Fitting a small helical binder to a DUF4178 protein

A site that mixes aromatic rings with charged groups poses a double problem. A binder has to cover the rings with nonpolar surface, yet offer a partner to each polar group it takes away from water. The target here, a DUF4178 domain-containing protein from Verrucomicrobiota, presents such a site, much of it on loops. All the structures and effects on binding below are computed estimates, and none has been tested experimentally.

The target sequence is: MSFLLSENRGNDFHGYWKRYEDYLKAEGHRMPPGAMKLALSTEWYDFSVHACPHDAWLEECRIIESDPGGQAPRYCSLEVKLLGAYHDGAIHLRYLRLFGYSFQALKCERGMNDWLYDEFRLSDNGHLLHEIEWADGGRWLVEADDIEFDWRPFETETGSK

The starting binder, 63 residues long, is: MKLERTEETKKLLKKAVEFLAIEPGGEKLAEAAAKFLNGEPLTSDEAKLIIKGLRRYRYAINR

Predicted complex (target, then binder):
């Protein structure tokens, strides 16, 4: 079930934000803190904010397997770098420990096109689910233990206080 | 990309503002759009915001 993705923005135009807010109130205490910080942020979804991922362009996607050594099992993390929509900084996302992922691109001969919509949910296993819709209709679904976000403005254009 | 004040662009922008009014950022889009429709000069950020709104609306009507 989704809330903020394209399939919910037709005939129920007024209801989808309310339903997502209600979902977060009901389930948010079980969500990882990094994801909840973003989901409740006034900045993450505000497309007038330079650090918002809406209309950002994918620059890099890395799945990294780590071997911590000793008795600890190996794990995967995911790092994503986006050029912010105003081209004045980079958005860095890191999913700390992956439990699964699915990347679906319908057509990418001219790039992935823009980050369109996204939302954070709980999986059936109690992990973070992050679903991302790209403007060309592609969908990413990431299951992880949490997400980290870092906005890195370019110094020459964002150097003012 | 060049943002021109044609009748077509004005009509599209008014629709985009209505479509995005509920979204976070929609109020700032509406403010920038009002300046554009009034013929007032725009900052670079305001012009980019209008272009984003127009693009977002086009995606919505083309799915």
């Amino acid at each position: 079930m989704s809330f903020l993705l394209s399939e919910n923005r037709g005939n129920d135009f007024h209801g989808y934000w309310k339903r997502y807010e209600d979902y977060l109130k009901a389930e948010g205490h079980r969500m990882p803190p990094g994801a909840m910080k973003l989901a409740l942020s006034t900045e993450w979804y505000d497309f007038s904010v330079h650090a918002c991922p809406h209309d950002a362009w994918l620059e890099e996607c890395r799945i990294i397997e780590s071997d911590p050594g000793g008795q600890a099992p190996r794990y995967c993390s995911l790092e994503v770098k986006l050029l912010g929509a105003y081209h004045d900084g980079a958005i860095h996302l890191r999913y700390l420990r992956l439990f699964g992922y699915s990347f679906q691109a319908l057509k990418c001969e001219r790039g992935m096109n823009d980050w369109l919509y996204d939302e954070f949910r709980l999986s059936d296993n109690g992990h973070l689910l992050h679903e991302i819709e790209w403007a060309d209709g592609g969908r990413w679904l990431v299951e992880a233990d949490d997400i980290e976000f870092d906005w890195r403005p370019f110094e020459t254009e964002t150097g003012s206080k | 990309m060049k943002l021109e004040r044609t009748e077509e662009t004005k009509k599209l922008l008014k629709k985009a503002v209505e479509f995005l009014a509920i979204e976070p950022g929609g109020e700032k889009l509406a403010e920038a759009a009002a300046k554009f429709l009034n013929g007032e000069p725009l900052t670079s950020d305001e012009a980019k915001l209008i272009i984003k709104g127009l693009r977002r609306y086009r995606y919505a009507i083309n799915r």

In the starting model, the binder's loop from I22 to G25 lies against target residues that include F13, W17 and F47. The binder's third helix runs past target H50, Y86, D55 and D114. Each round alters the best design so far and is compared with it. Changes are always to the binder.

Does E23D/L29I make the starting design less effective at binding? Yes, it is predicted to be far less effective. Binder E23, in the loop, forms a salt bridge with target R9, hydrogen bonds to Y16 and W17, and touches F47. Binder L29, in the second helix, also rests on target F47. The variant has no reliable bound position. Aspartate may be too short to reach the same partners, though the branching of isoleucine could also be responsible.

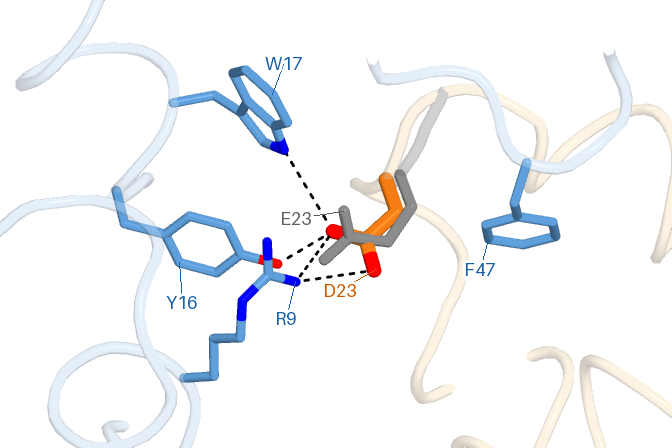
E23D near target R9, Y16, W17 and F47, with the old side chain gray, the new one orange and target residues blue. Throughout, dashed lines are the polar contacts of just the one model drawn; the description keeps to bonds found in a majority of the models.

How does G25A/L49A compare with the starting design? It probably underperforms by a wide margin. The backbone of binder G25 hydrogen bonds to target D46, while binder L49, in the third helix, lies against target F47 and S48. With both changed, the binder cannot be placed with confidence. An added methyl may strain the loop, and trimming leucine may uncover the target's ring, but this round cannot separate the two.

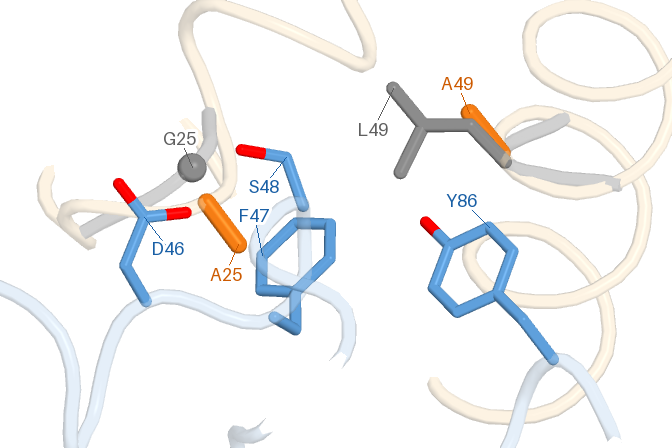
G25A/L49A overlaid on the earlier pose, with target D46, F47, S48 and Y86.

Would you agree that R56K makes a better binder? The prediction disagrees: it binds much worse. Binder R56, in the third helix, sits against target H54 and Y117, and the lysine version finds no convincing fit. Both side chains are positive, so arginine's reach or its flat guanidinium group, well suited to lying against rings, may be what matters.

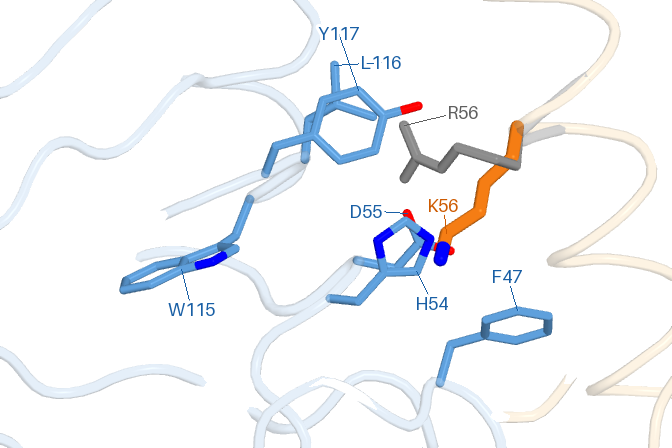
R56K overlaid on the earlier pose, near target H54, D55 and Y117.

Does the E23P variant bind more tightly? No, predicted binding is far weaker. Proline cannot reproduce the loop glutamate's bonds to target R9, Y16 and W17, and the modelled complex becomes uncertain. Since proline also restricts the backbone, the cost could come from lost polar contacts, an altered loop shape, or both.

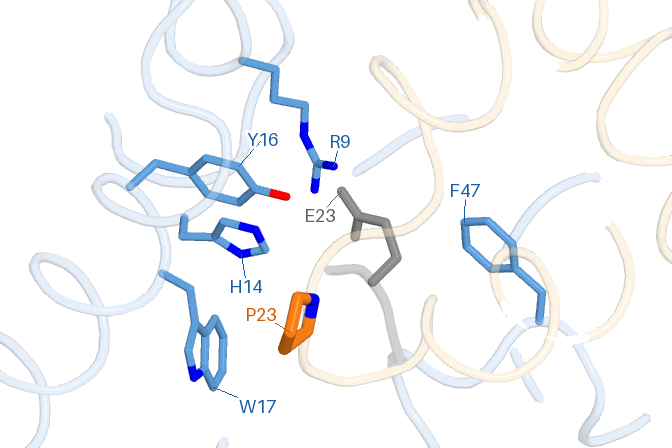
E23P beside target R9, Y16, W17 and F47.

Is it fair to say that K52E outperforms the starting design? No, it is expected to fall far short. Binder K52, in the third helix, lies along target F47 and Y86, hydrogen bonds to the H54 backbone and pairs with D55. No dependable pose emerges for glutamate, which would plausibly be repelled by that target aspartate.

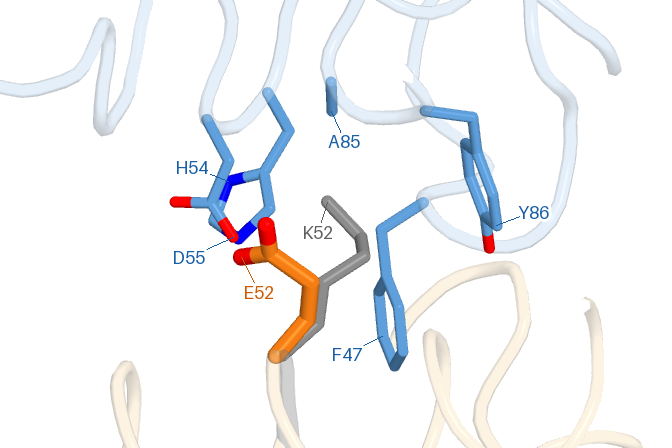
K52E overlaid on the earlier pose, among target F47, H54, D55 and Y86.

Is the D45T variant a stronger binder? No, it is modelled as weaker. Binder D45, early in the third helix, hydrogen bonds to target H50, whereas threonine only grazes H50 and Y86. Farther off, binder I22 loses contact with target F13 and binder E23 shifts its packing from target F47 to W17. A carboxylate seems a better partner for this histidine than a small neutral hydroxyl.

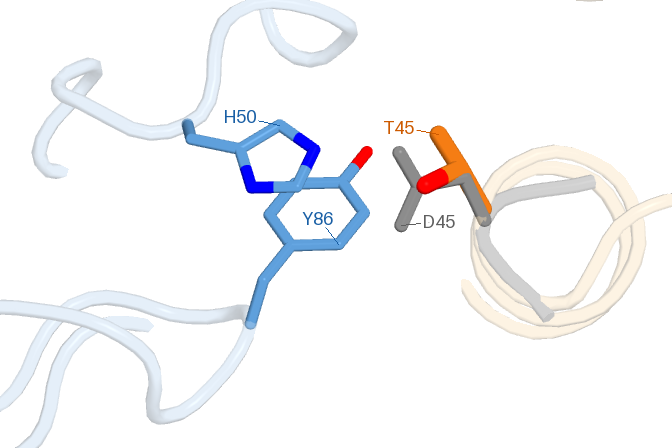
D45T beside target H50 and Y86.

Does R55K/A60W leave the binder less effective? No, it is predicted to be more effective, and both changes to the third helix are carried forward. Lysine at binder position 55 preserves arginine's salt bridge with target D114. Binder A60 has no lasting contact, but tryptophan reaches target R9 and G10. The added surface is a plausible source of the gain, although neither change is tested alone.

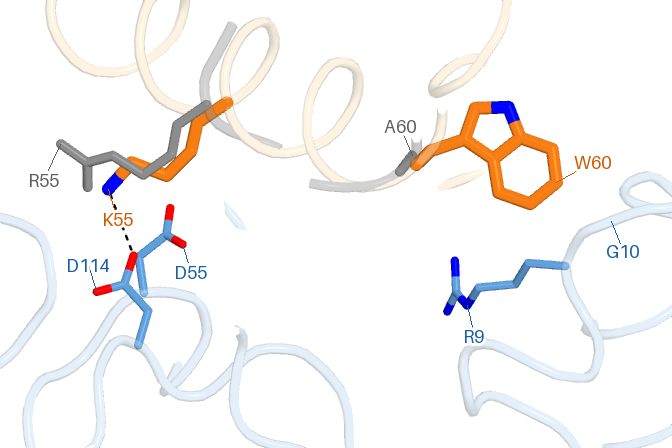
R55K/A60W with target R9, G10, D55 and D114.

How does P24F fare against this new best design? It probably does much worse. In the binder's loop, P24 nestles against target W17, Y45 and D46, and its backbone hydrogen bonds to that of target F47. The phenylalanine variant has no well-defined placement. Its ring may be too large for the space, and the loop also gives up proline's rigidity.

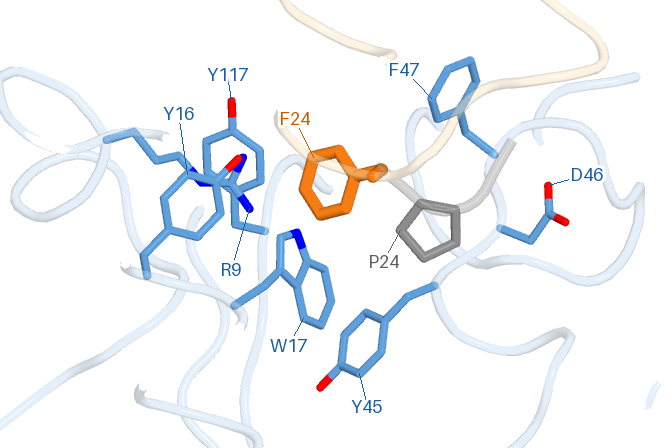
P24F overlaid on the earlier pose, near target W17, Y45, D46 and F47.

Would you accept the claim that P24F/E46Q improves binding? The prediction rejects it, with binding far worse. Binder E46, in the third helix, has no consistent target partner, while P24F again removes the proline from target W17, Y45 and D46. The pose remains unresolved. P24F alone is enough for a large loss, and neutralizing the glutamate does not rescue it.

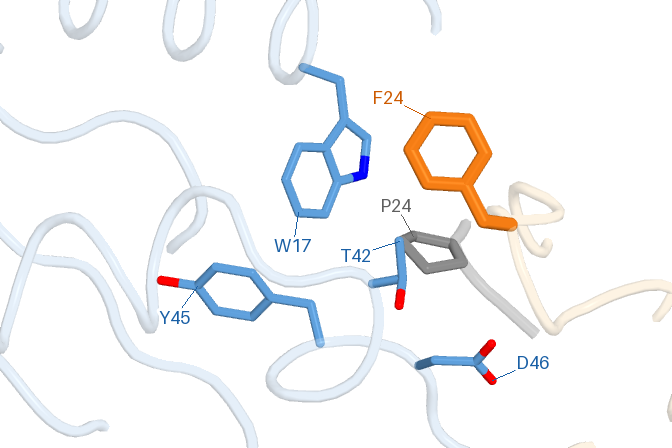
P24F from P24F/E46Q overlaid on the earlier pose, with target W17, T42, Y45 and D46.

Does I22S/P24F give a tighter complex than the best design so far? No, computed binding is much weaker. Binder I22 covers target F13, H14, Y16 and W17 in that design, and a small polar serine would be a poor substitute among those rings. No trustworthy arrangement is found, but because the loop also loses its proline, the serine's own effect is unknown.

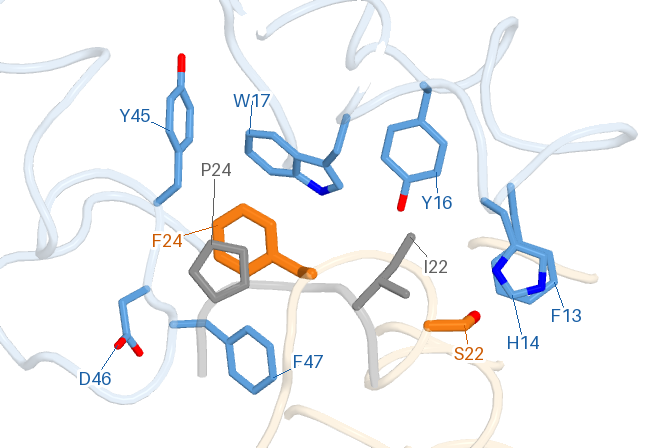
I22S/P24F overlaid on the earlier pose, near target F13, H14, W17 and Y45.

Is it correct that Y59R outperforms the best design so far? Yes, by a large predicted margin, and the change is kept. Binder Y59, late in the third helix, rests against target L116 and A135. Arginine instead forms salt bridges with target D55 and D114, lies against D114 and hydrogen bonds to N113. Binder K55 also gains a bridge to target D55. Matching this acidic patch appears to outweigh two lost contacts, those of binder E23 with target F47 and binder R56 with target Y117.

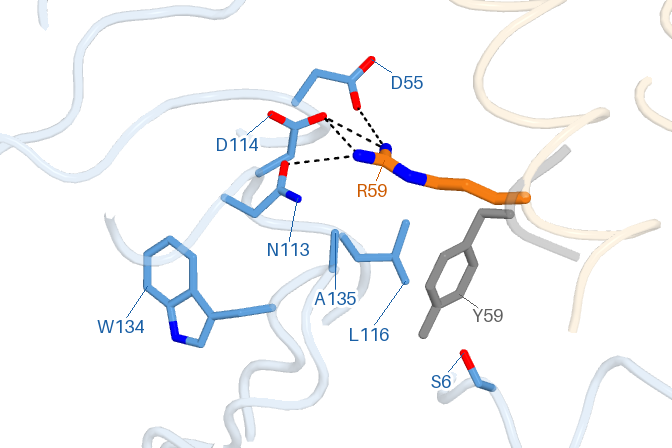
Y59R among target D55, N113, D114, L116 and A135.

Is P24I, made on this updated design, a stronger binder? No, it is expected to be far weaker. Proline's fit against target W17, Y45 and D46, with its backbone bond to F47, gives way to an uncertain complex. Isoleucine is smaller than phenylalanine and still nonpolar, which suggests that the position needs proline's compact shape or backbone constraint as well as hydrophobicity.

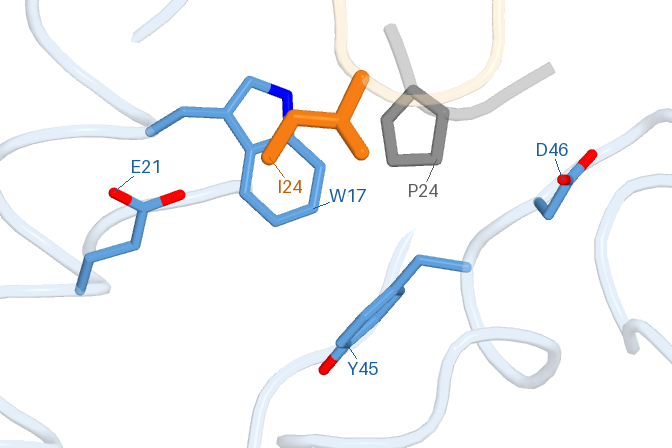
P24I overlaid on the earlier pose, with target W17, E21, Y45 and D46.

Does R63Q reduce the binder's effectiveness? Yes, it is predicted to bind less well. The arginine at the binder's C-terminus only brushes target G10, and glutamine only brushes S6, so their own contacts explain little. Binder R59 does lose its hydrogen bond to target N113, hinting at an indirect effect.

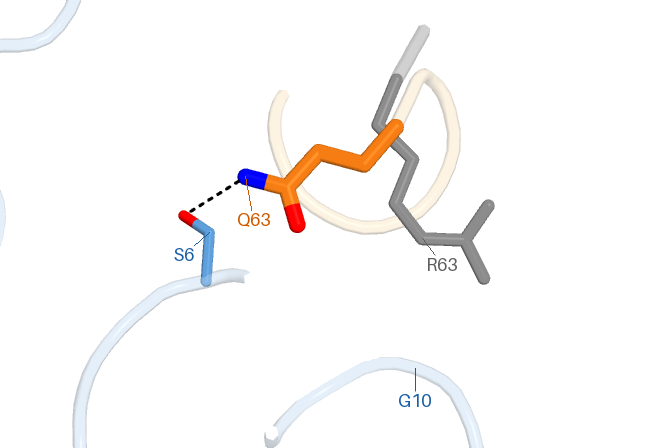
R63Q near target S6 and G10.

How does R59F measure up to the best design so far? It probably underperforms greatly. Phenylalanine settles on target L116 and A135, as tyrosine did, and gives up arginine's bonds to target D55, D114 and N113. Binder K55 loses its bridge to target D55, while binder E23 regains target F47. Both aromatic residues trail arginine, supporting the inference that charge pairing is worth more here than nonpolar contact.

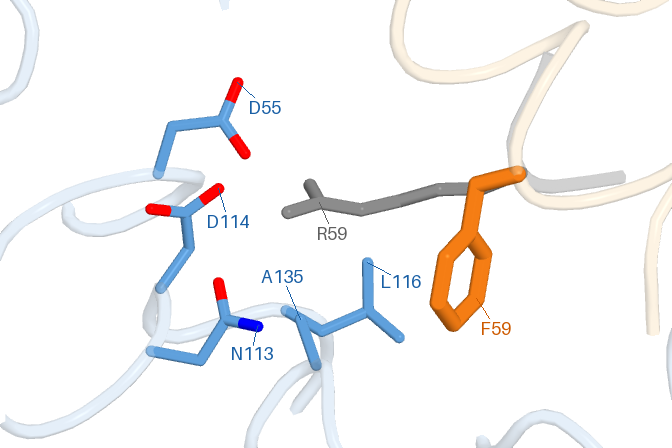
R59F among target D55, N113, D114, L116 and A135.

Would you agree that K48R/K52D binds better? The model disagrees, predicting much worse binding. In the third helix, binder K48 leans on target Y86, and binder K52 spans target F47 and Y86 to bond with H54 and D55. The variant cannot be reliably positioned. As with K52E, an acid facing target D55 is a likely cause, though R48 in the binder may contribute.

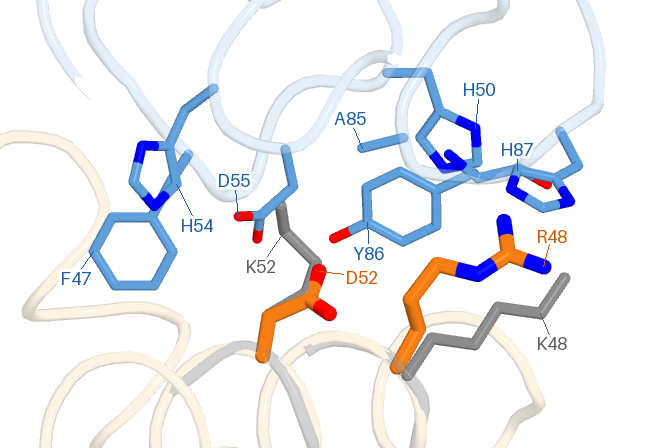
K48R/K52D overlaid on the earlier pose, near target F47, H54, D55 and Y86.

Does R56D tighten binding? No, the modelled interaction is far weaker. Binder R56 now touches target H54 and lies close to the like-charged R9. Aspartate keeps the H54 contact and adds a hydrogen bond, but brings its negative charge near target D55. Binder R59 loses its hydrogen bond to target N113 and its packing against D114, and binder I22 loses target H14. Repulsion may unsettle the acidic patch, although the earlier lysine result suggests that shape matters too.

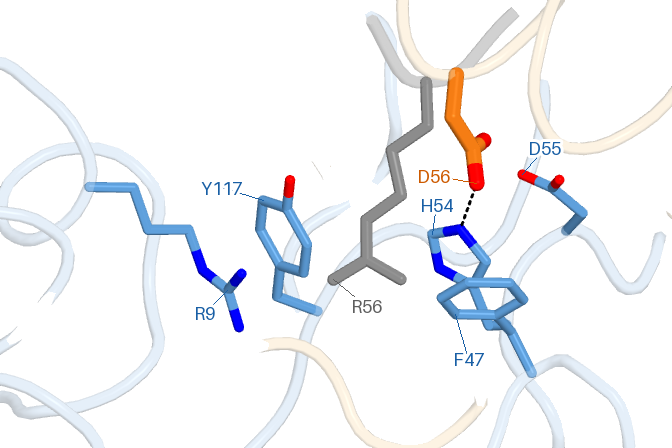
R56D with target R9, H54, D55 and Y117.

Can K55R/W60A be said to outperform the best design so far? No, it is computed to do much worse. This round restores two starting residues while retaining binder R59. Either side chain at binder position 55 bridges target D55 and D114. Binder W60, however, now rests on target F13, and alanine makes no lasting contact. Binder I22 picks up target W17, evidently too little to compensate. The missing tryptophan is the likelier cause, but the two changes again come together.

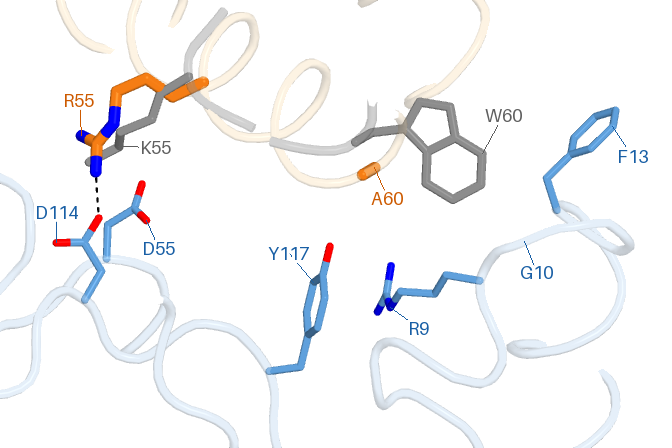
K55R/W60A near target F13, D55 and D114.

Is I22S/E23R a stronger binder? No, it is predicted to be far weaker. In the loop, binder I22 covers target F13 and H14, and binder E23 bonds to target R9, Y16 and W17. The variant has no clear binding mode. Serine offers less nonpolar surface, and arginine would put a positive charge beside target R9, so either could be costly.

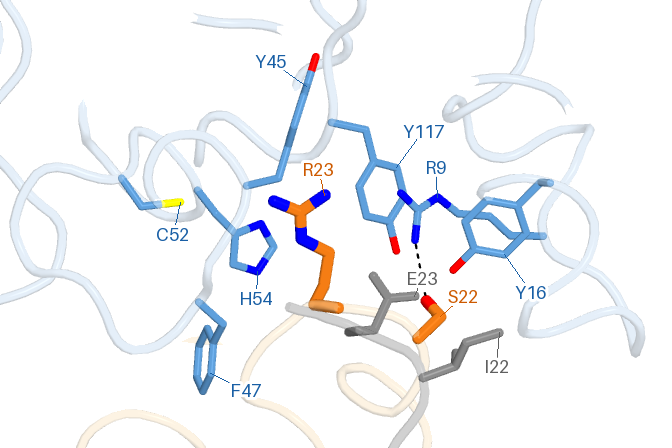
I22S/E23R with target R9, Y16, Y45 and F47.

Does G26I make the binder less effective? Yes, its predicted binding declines. Binder G26, at the start of the second helix, only skims target F47, and isoleucine finds no steady partner. Nearby, two backbone hydrogen bonds disappear, from binder P24 to target F47 and from binder G25 to target D46, although binder I22 gains target W17. The branched side chain may displace the adjoining loop.

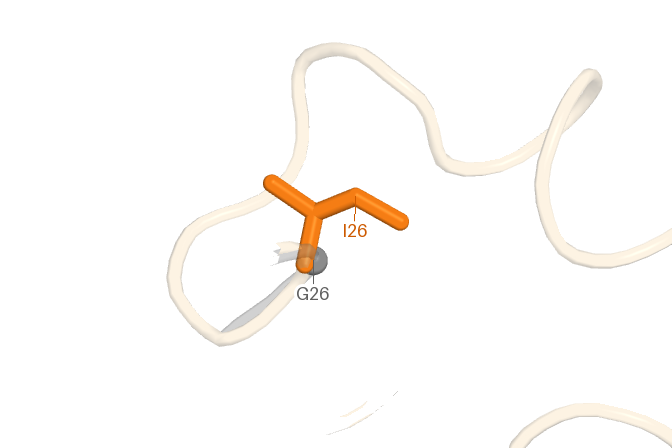
G26I, with no target residue close enough to be drawn.

The best design overall is R55K/Y59R/A60W. Its interface is modelled with confidence, and it is predicted to bind far better than the start.

Its sequence is: MKLERTEETKKLLKKAVEFLAIEPGGEKLAEAAAKFLNGEPLTSDEAKLIIKGLKRYRRWINR

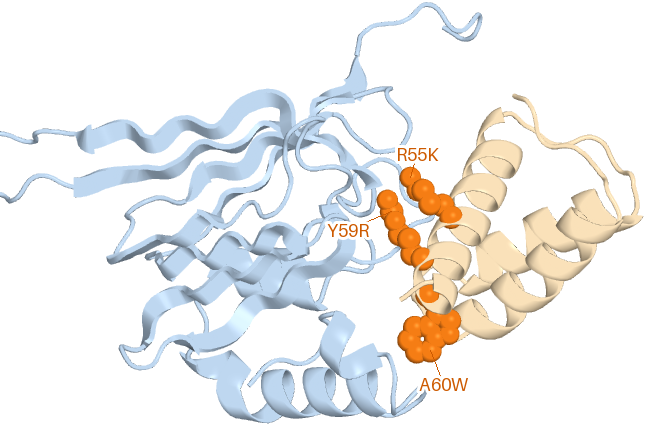
The whole final complex, with the target pale blue, the binder pale orange and side chains that differ from the start as orange spheres.

The predictions favor a binder that pairs a closely fitted loop with a positively charged helix. In the loop, they favor glutamate at 23 for target R9, Y16 and W17, and proline at 24 against target W17, Y45 and D46. Glycine at 26, and perhaps at 25, seems to preserve the backbone hydrogen bonds. Nonpolar binder residues I22, L29 and L49 cover target F13 and F47, though none is changed in isolation.

Along the third helix, the predictions favor aspartate at 45 for target H50, and lysine at 52 and arginine at 59 for the acidic patch of target D55 and D114. Lysine at binder position 55 and tryptophan at 60 are supported as a pair, and arginine is preferred at 56 and 63. They argue against acids at binder positions 52 and 56, aromatic rings at 59, and added bulk at 24 or 26. Even a swap that preserves charge calls for caution, since this target appears sensitive to side-chain shape as well.